Interviewer: What surface of the target does this binder cover?

Designer: The target is the bacterial hydrogenase assembly protein HypC. Our 65-residue, three-helix minibinder covers its N-terminal segment, a largely hydrophobic patch of strands and loops, and one face of the helical region near its C-terminus. All structures and binding effects discussed here are computed predictions, not experimental measurements.

Interviewer: The target sequence is: MCLSIPARVDEIEGNSAICTVGNSSYKASLELLTPEEVQVGDYVLIHTGFAIQKLDEVDAMETLKTFNDFKTLNEQMDQEEKDNNTHLI

The binder starts as: SLRAKIREAKQRLIDFHSRLYEKIKREGDVNDPKTRMRLMFVEEAMREVESPDFVREPGRALKNQ

Co-folded model of the target and the binder:
Amino acid sequence: MCLSIPARVDEIEGNSAICTVGNSSYKASLELLTPEEVQVGDYVLIHTGFAIQKLDEVDAMETLKTFNDFKTLNEQMDQEEKDNNTHLI
Amino acid sequence: SLRAKIREAKQRLIDFHSRLYEKIKREGDVNDPKTRMRLMFVEEAMREVESPDFVREPGRALKNQ
Repeated sequence: MCLSIPARVDEIEGNSAICTVGNSSYKASLELLTPEEVQVGDYVLIHTGFAIQKLDEVDAMETLKTFNDFKTLNEQMDQEEKDNNTHLI
Repeated sequence: SLRAKIREAKQRLIDFHSRLYEKIKREGDVNDPKTRMRLMFVEEAMREVESPDFVREPGRALKNQ
């Protein structure tokens, strides 16, 4: 199962890009996009190893914040479940 | 509640993919195989967000870890 996630293009080599999401790097194919459409520093949406859309910076940042919020909220929920189990002892 | 906030964040992701789908369809050539593949991937990603198994980390499935 794979999500689409916004990432910043750090390097372009041929039809491939090295992109960053937070502290993680991903390699993505640019073959589905127009060759001149994407430059280093641009944001792209990545799905299953493909860049599928260039995003403007505002959309990319807002969506990344939503992903990060979602991650944080699930971590808090997991911690509450652990705390509840601990209280049962 | 955490569940309500999680549902809100999930809905924002769904809305993002919906807007992106319409943008690609409007701006692209829907007869181009590359455009159709991009639309398919956006739909696929949106179904993953809607799934009851939707997970906390992008590009990762908890059930398949």

Each candidate mutates the parent sequence, meaning the best binder so far. What happens with lysine 5 to glutamine, in helix 1?

Designer: Predicted affinity is about the same, so the parent sequence stays. Both side chains rest against target Leu73, which suggests that this contact does not need a positive charge.

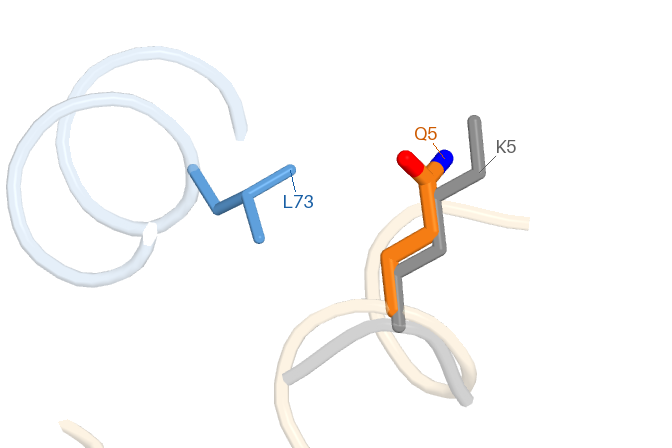
Lysine 5 to glutamine beside target Leu73, with the old side chain gray, the new one orange and the target blue. In every panel, a dashed line is a polar contact in that particular model; a bond that most other predictions lack is treated as absent in the text.

Interviewer: And glutamate 48 to alanine, in helix 2?

Designer: The predicted effect is positive, and Ala48 enters the parent sequence. Glu48 lies against target Met1 and Cys2, while alanine keeps only Met1. Elsewhere, binder Ile24 gains target Gln53, and binder Arg56 loses its salt bridge to target Asp78. My inference is that a small, uncharged residue fits more comfortably against the target's N-terminus.

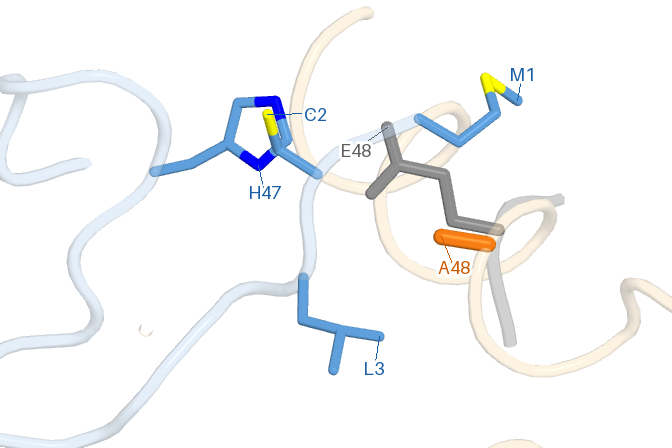
Glutamate 48 to alanine, with target Met1, Cys2, Leu3 and His47.

Interviewer: What about alanine 45 to asparagine, one turn away?

Designer: Predicted affinity decreases, so Ala45 stays. Alanine simply touches target Ser4. Asparagine also reaches target Leu3 and hydrogen bonds to Ser4 and His47, while binder Glu44 loses its packing against that histidine. The new bonds may not repay the cost of stripping water from an amide.

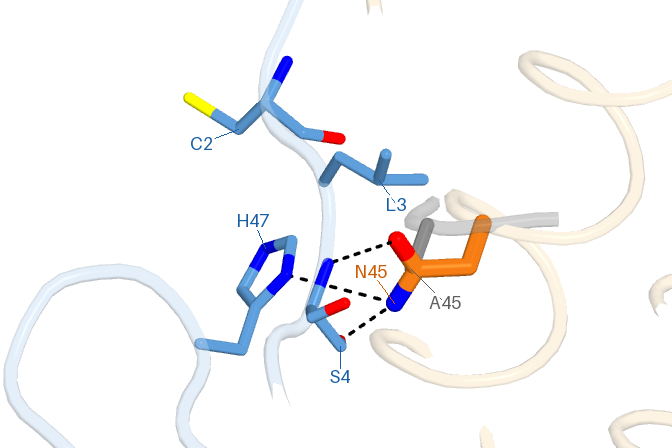
Alanine 45 to asparagine, with target Cys2, Leu3, Ser4 and His47.

Interviewer: Suppose we combine phenylalanine 16 to leucine, alanine 45 to tyrosine and phenylalanine 54 to tryptophan, one in each helix.

Designer: That candidate is predicted to be harmful and is dropped. Position 16 trades target Leu45, Leu55 and Thr63 for Asp59, a poor partner for leucine. Tyr45 spreads over target Cys2, Leu3 and Ser4, while Trp54 keeps target Leu3 and Phe70 and hydrogen bonds to the Cys2 backbone. Lost hydrophobic packing at 16 is a plausible cause, but it is not isolated here.

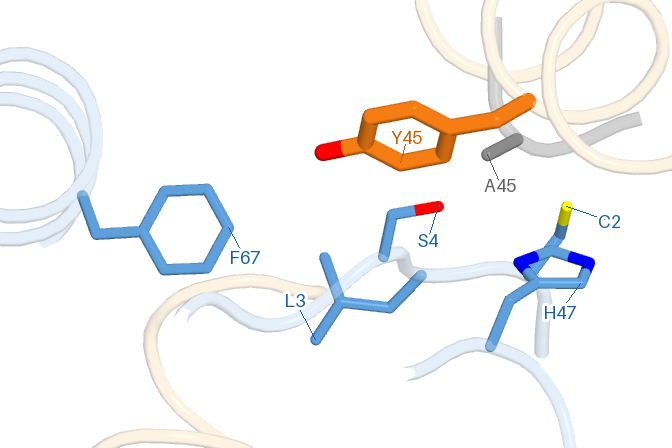
Alanine 45 to tyrosine, with target Cys2, Leu3, Ser4, His47 and Phe67.

Interviewer: How about valine 42 to methionine and arginine 47 to glutamate in helix 2, with leucine 62 to alanine in helix 3?

Designer: Together they are predicted to be harmless, but they are not kept. Val42 only grazes target Ile52, whereas methionine settles against it and Leu45. Position 47 loses a faint touch on target Met1, and position 62 has no consistent partner either way. The added packing brings no evident net benefit.

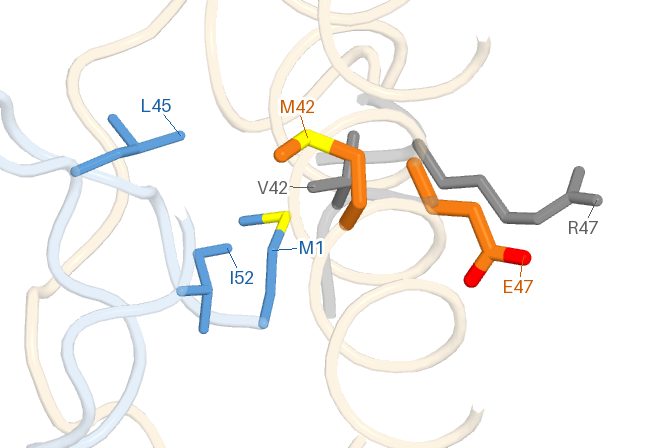
Valine 42 to methionine and arginine 47 to glutamate, with target Met1, Leu45 and Ile52.

Interviewer: What does alanine 61 to phenylalanine do in helix 3?

Designer: The predicted effect is neutral, leaving the parent sequence as it is. The ring reaches target Leu3, where alanine has no lasting contact, but binder Ile24 loses target Gln53. The two changes may offset each other.

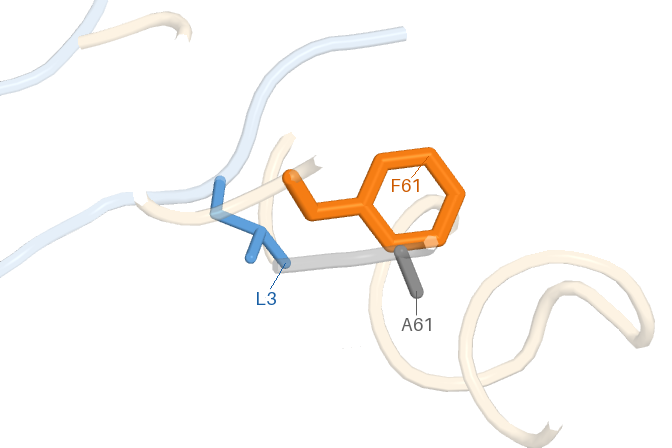
Alanine 61 to phenylalanine beside target Leu3.

Interviewer: And alanine 48 to leucine?

Designer: Predicted affinity decreases, and alanine remains. Leucine contacts target Leu3 instead of Met1, while binder Leu2, Ile24 and Ala45 lose target Glu80, Gln53 and Ser4, respectively. Since both glutamate and leucine trail alanine, small size seems to matter more here than hydrophobicity.

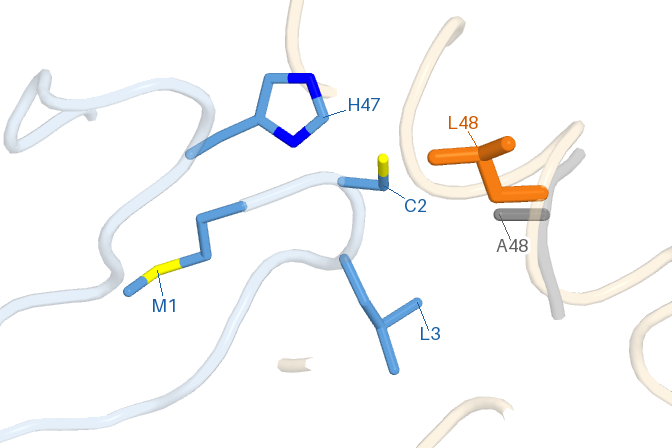
Alanine 48 to leucine, with target Met1, Cys2, Leu3 and His47.

Interviewer: What comes of valine 42 to tryptophan, glutamate 44 to serine and, in helix 3, valine 55 to glutamine?

Designer: The predicted effect is strongly negative, so none is retained. Both valines make only glancing contacts. Trp42 now covers target Leu45, Ile52 and Gln53, and Gln55 engages target Phe70 and Asn74. Ser44 preserves a hydrogen bond to target His47. However, binder Leu20, Arg38 and Ala45 lose their packing against target Gln53, Ile52 and Ser4. The bulky indole may crowd out its neighbours, though any of the mutations could contribute.

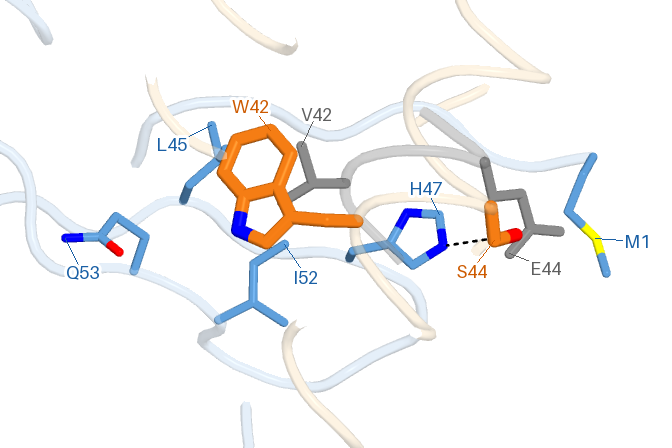
Glutamate 44 to serine and valine 42 to tryptophan, with target Leu45, His47, Ile52 and Gln53.

Interviewer: What about leucine 20 to valine, in helix 1?

Designer: It is predicted to be helpful, and Val20 joins Ala48 in the parent sequence. Leucine touches target Gln53 and Leu55, and valine only Gln53. A shorter side chain may fit more easily, but the contacts alone do not explain the gain.

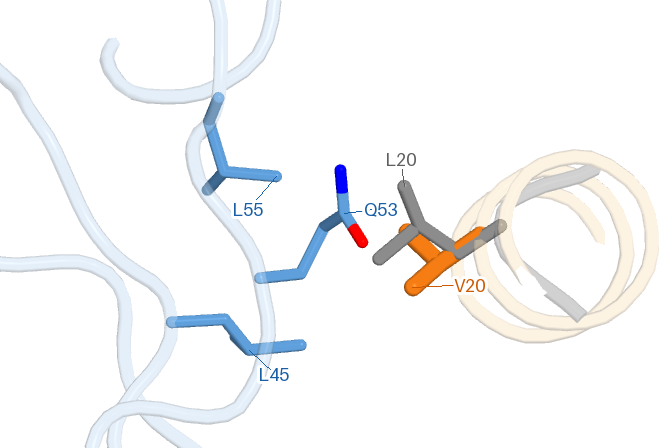
Leucine 20 to valine, with target Leu45, Gln53 and Leu55.

Interviewer: Take isoleucine 6 to lysine in helix 1, with alanine 48 to methionine and phenylalanine 54 to isoleucine.

Designer: Predicted affinity decreases sharply, and the candidate is discarded. Lys6 hydrogen bonds to target Asn74 but brings a charge among isoleucine's hydrophobic partners, Phe70, Leu73 and Met77. Met48 swaps target Met1 for Cys2, and Ile54 keeps target Leu3 but loses Phe70. The whole binder also shifts on the target. Each mutation has a plausible cost, and their shares cannot be separated.

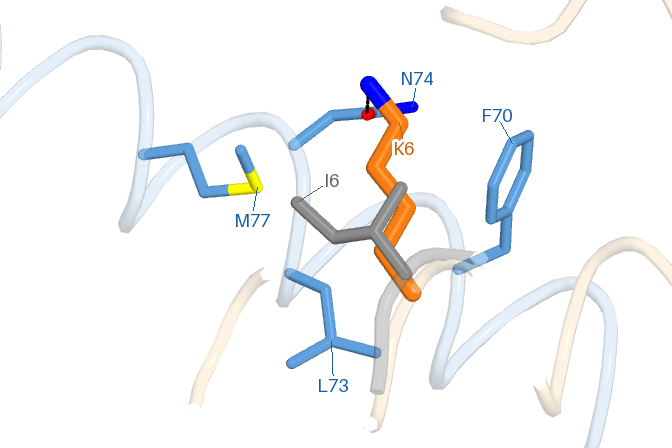
Isoleucine 6 to lysine, with target Phe70, Leu73, Asn74 and Met77.

Interviewer: And alanine 9 to threonine, leucine 13 to aspartate and phenylalanine 16 to leucine, all along helix 1?

Designer: The predicted effect is negative, so the parent sequence stands. Thr9 adds target Leu73 to Phe70. Asp13 exchanges target Phe67 for Phe70, setting a carboxylate against a nonpolar ring. Leu16 gives up target Leu45 and Leu55, lying against Glu62 and Thr63. The binder moves, and I suspect a less hydrophobic helix face suits this surface poorly.

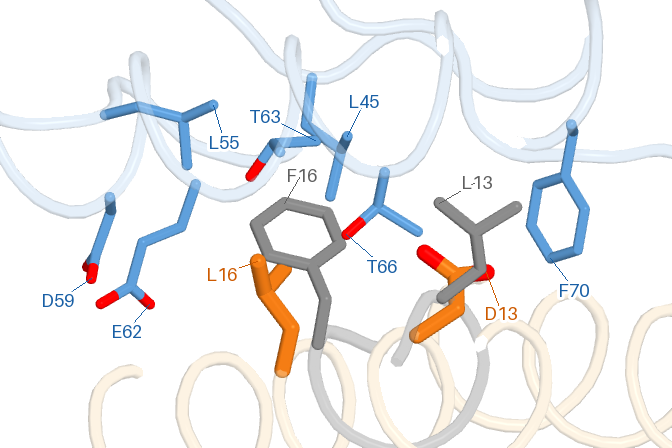
Phenylalanine 16 to leucine and leucine 13 to aspartate, with target Leu45, Leu55, Thr63, Thr66 and Phe70.

Interviewer: How does phenylalanine 41 to valine fare, in helix 2?

Designer: This mutation is predicted to be harmful and is left out. The ring spans target Leu32, His47, Phe50 and Ile52, while valine reaches only His47 and Ile52. Binder Glu44 also stops packing against that histidine. Valine is probably too short to cover the patch.

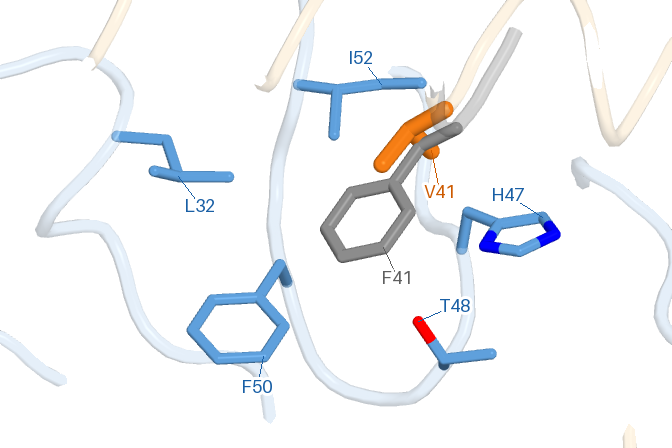
Phenylalanine 41 to valine, with target Leu32, His47, Thr48, Phe50 and Ile52.

Interviewer: And arginine 47 to alanine?

Designer: Predicted affinity hardly moves, and Arg47 stays. Arginine has no stable partner in this parent sequence, and alanine merely brushes target Met1, so the position appears to contribute little.

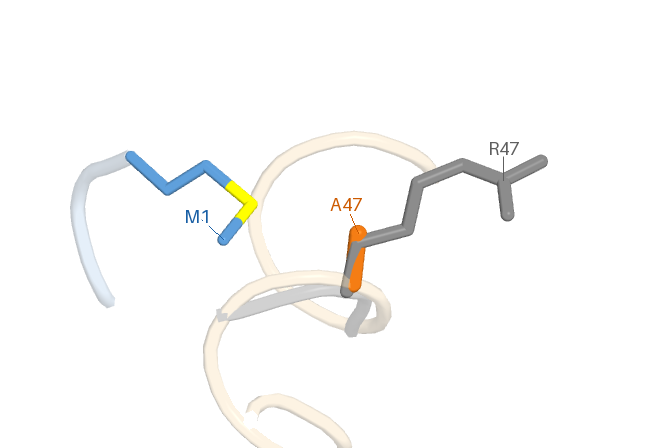
Arginine 47 to alanine near target Met1.

Interviewer: What does leucine 13 to alanine do alone?

Designer: Its predicted effect is negative, so leucine is retained. Leu13 nestles against target Thr66 and Phe67, whereas alanine scarcely reaches Thr66 and Phe70. Binder Arg12 and Arg19 gain salt bridges to target Asp69 and Asp59, but these apparently cannot replace the nonpolar packing.

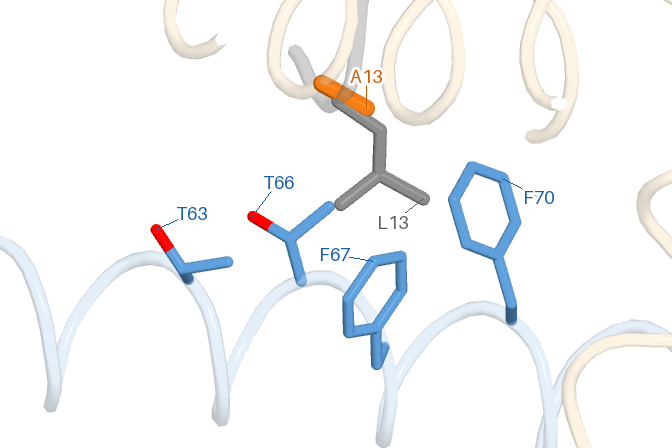
Leucine 13 to alanine, with target Thr63, Thr66, Phe67 and Phe70.

Interviewer: And phenylalanine 16 to isoleucine?

Designer: Predicted affinity decreases, and Phe16 stays. Isoleucine keeps target Thr63 and meets Glu62 but loses Leu45 and Leu55, just as leucine does. Salt bridges again form nearby without making up the difference. This single mutation suggests that the ring's reach, from the target's helix across to those leucines, is what counts.

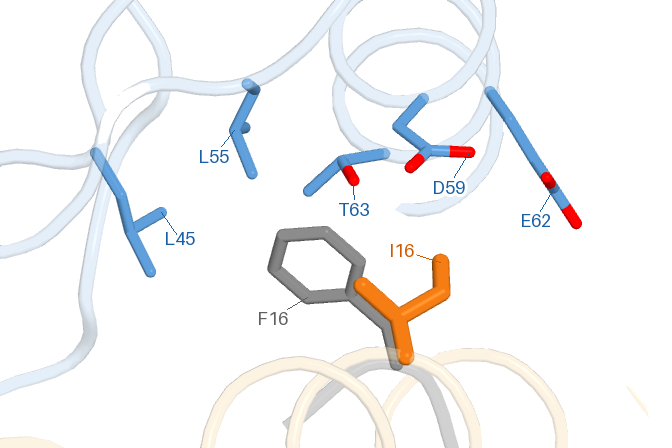
Phenylalanine 16 to isoleucine, with target Leu45, Leu55, Asp59, Glu62 and Thr63.

Interviewer: What about phenylalanine 41 to lysine, with proline 58 to valine and alanine 61 to phenylalanine in helix 3?

Designer: Predicted affinity increases, and all three enter the parent sequence. Lys41 keeps target Leu32, His47, Phe50 and Ile52, presumably through its long hydrocarbon stem, and adds a hydrogen bond to Thr48. Pro58 and Ala61 have no persistent contacts, but Val58 meets target Leu3, Phe67 and Phe70, and Phe61 meets target Leu3, Ile5 and Tyr26. Helix 3 thus seems better seated, although binder Arg3 and Ile6 lose some contacts. Phe61 alone is neutral in an earlier parent sequence, so the credit goes to the combination.

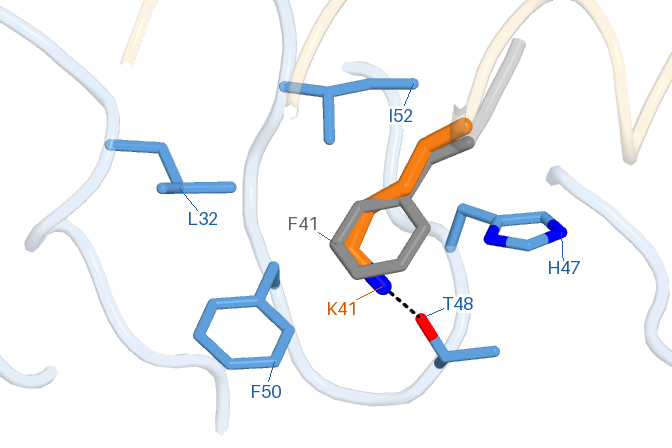
Phenylalanine 41 to lysine, with target Leu32, His47, Thr48, Phe50 and Ile52.

Interviewer: How do lysine 5 to glutamate, alanine 9 to leucine and histidine 17 to tyrosine do, in helix 1?

Designer: They are predicted to be harmless, with no gain to carry forward. Glu5 still touches target Leu73. Leu9 adds target Thr66, Asp69 and Leu73 to Phe70. Tyr17 replaces histidine's hydrogen bond to target Ser4 with one to its backbone, and reaches Leu45. Meanwhile, binder Arg12 loses its hydrogen bond to target Thr66 and approaches the similarly charged Lys65, which may cancel any benefit.

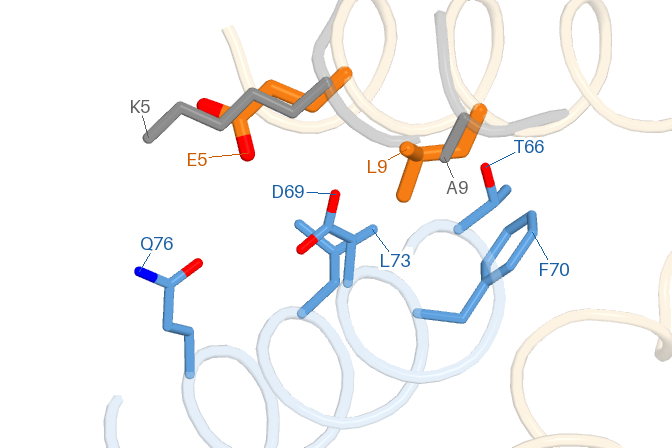
Alanine 9 to leucine and lysine 5 to glutamate, with target Thr66, Asp69, Phe70, Leu73 and Gln76.

Interviewer: Which candidate is best overall?

Designer: The one carrying leucine 20 to valine, phenylalanine 41 to lysine, glutamate 48 to alanine, proline 58 to valine and alanine 61 to phenylalanine. Predicted affinity increases greatly over the start, and the interface is modelled with confidence.

Its sequence is: SLRAKIREAKQRLIDFHSRVYEKIKREGDVNDPKTRMRLMKVEEAMRAVESPDFVREVGRFLKNQ

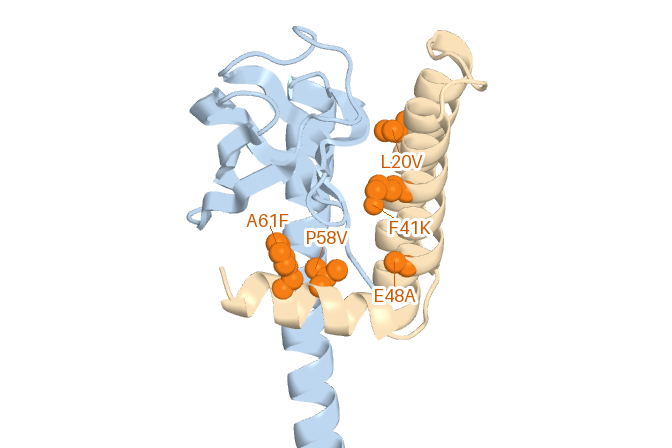
The final complex, with the target pale blue, the binder pale orange and the mutated side chains as orange spheres.

Interviewer: So what does HypC want from a binder?

Designer: In helix 1, the predictions favor substantial hydrophobic side chains: Leu13 against target Thr66, Phe67 and Phe70, and aromatic Phe16 reaching target Leu45 and Leu55. At position 20, they prefer valine to leucine.

In helix 2, they favor a residue at 41 long enough to span target Leu32, His47, Phe50 and Ile52, and alanine at 45 and 48 beside the target's N-terminus. In helix 3, they favor nonpolar Val58 and Phe61 around target Leu3, at least together with binder Lys41. Binder positions 5 and 47 tolerate the substitutions tried.

The predictions argue against shortening 13 or 16, putting valine at 41, and enlarging 45 or 48. Charges at 6 or 13 and tryptophan at 42 are also suspect, though seen only in combinations. Extra contacts do not reliably raise predicted affinity, especially when existing packing is lost along the way.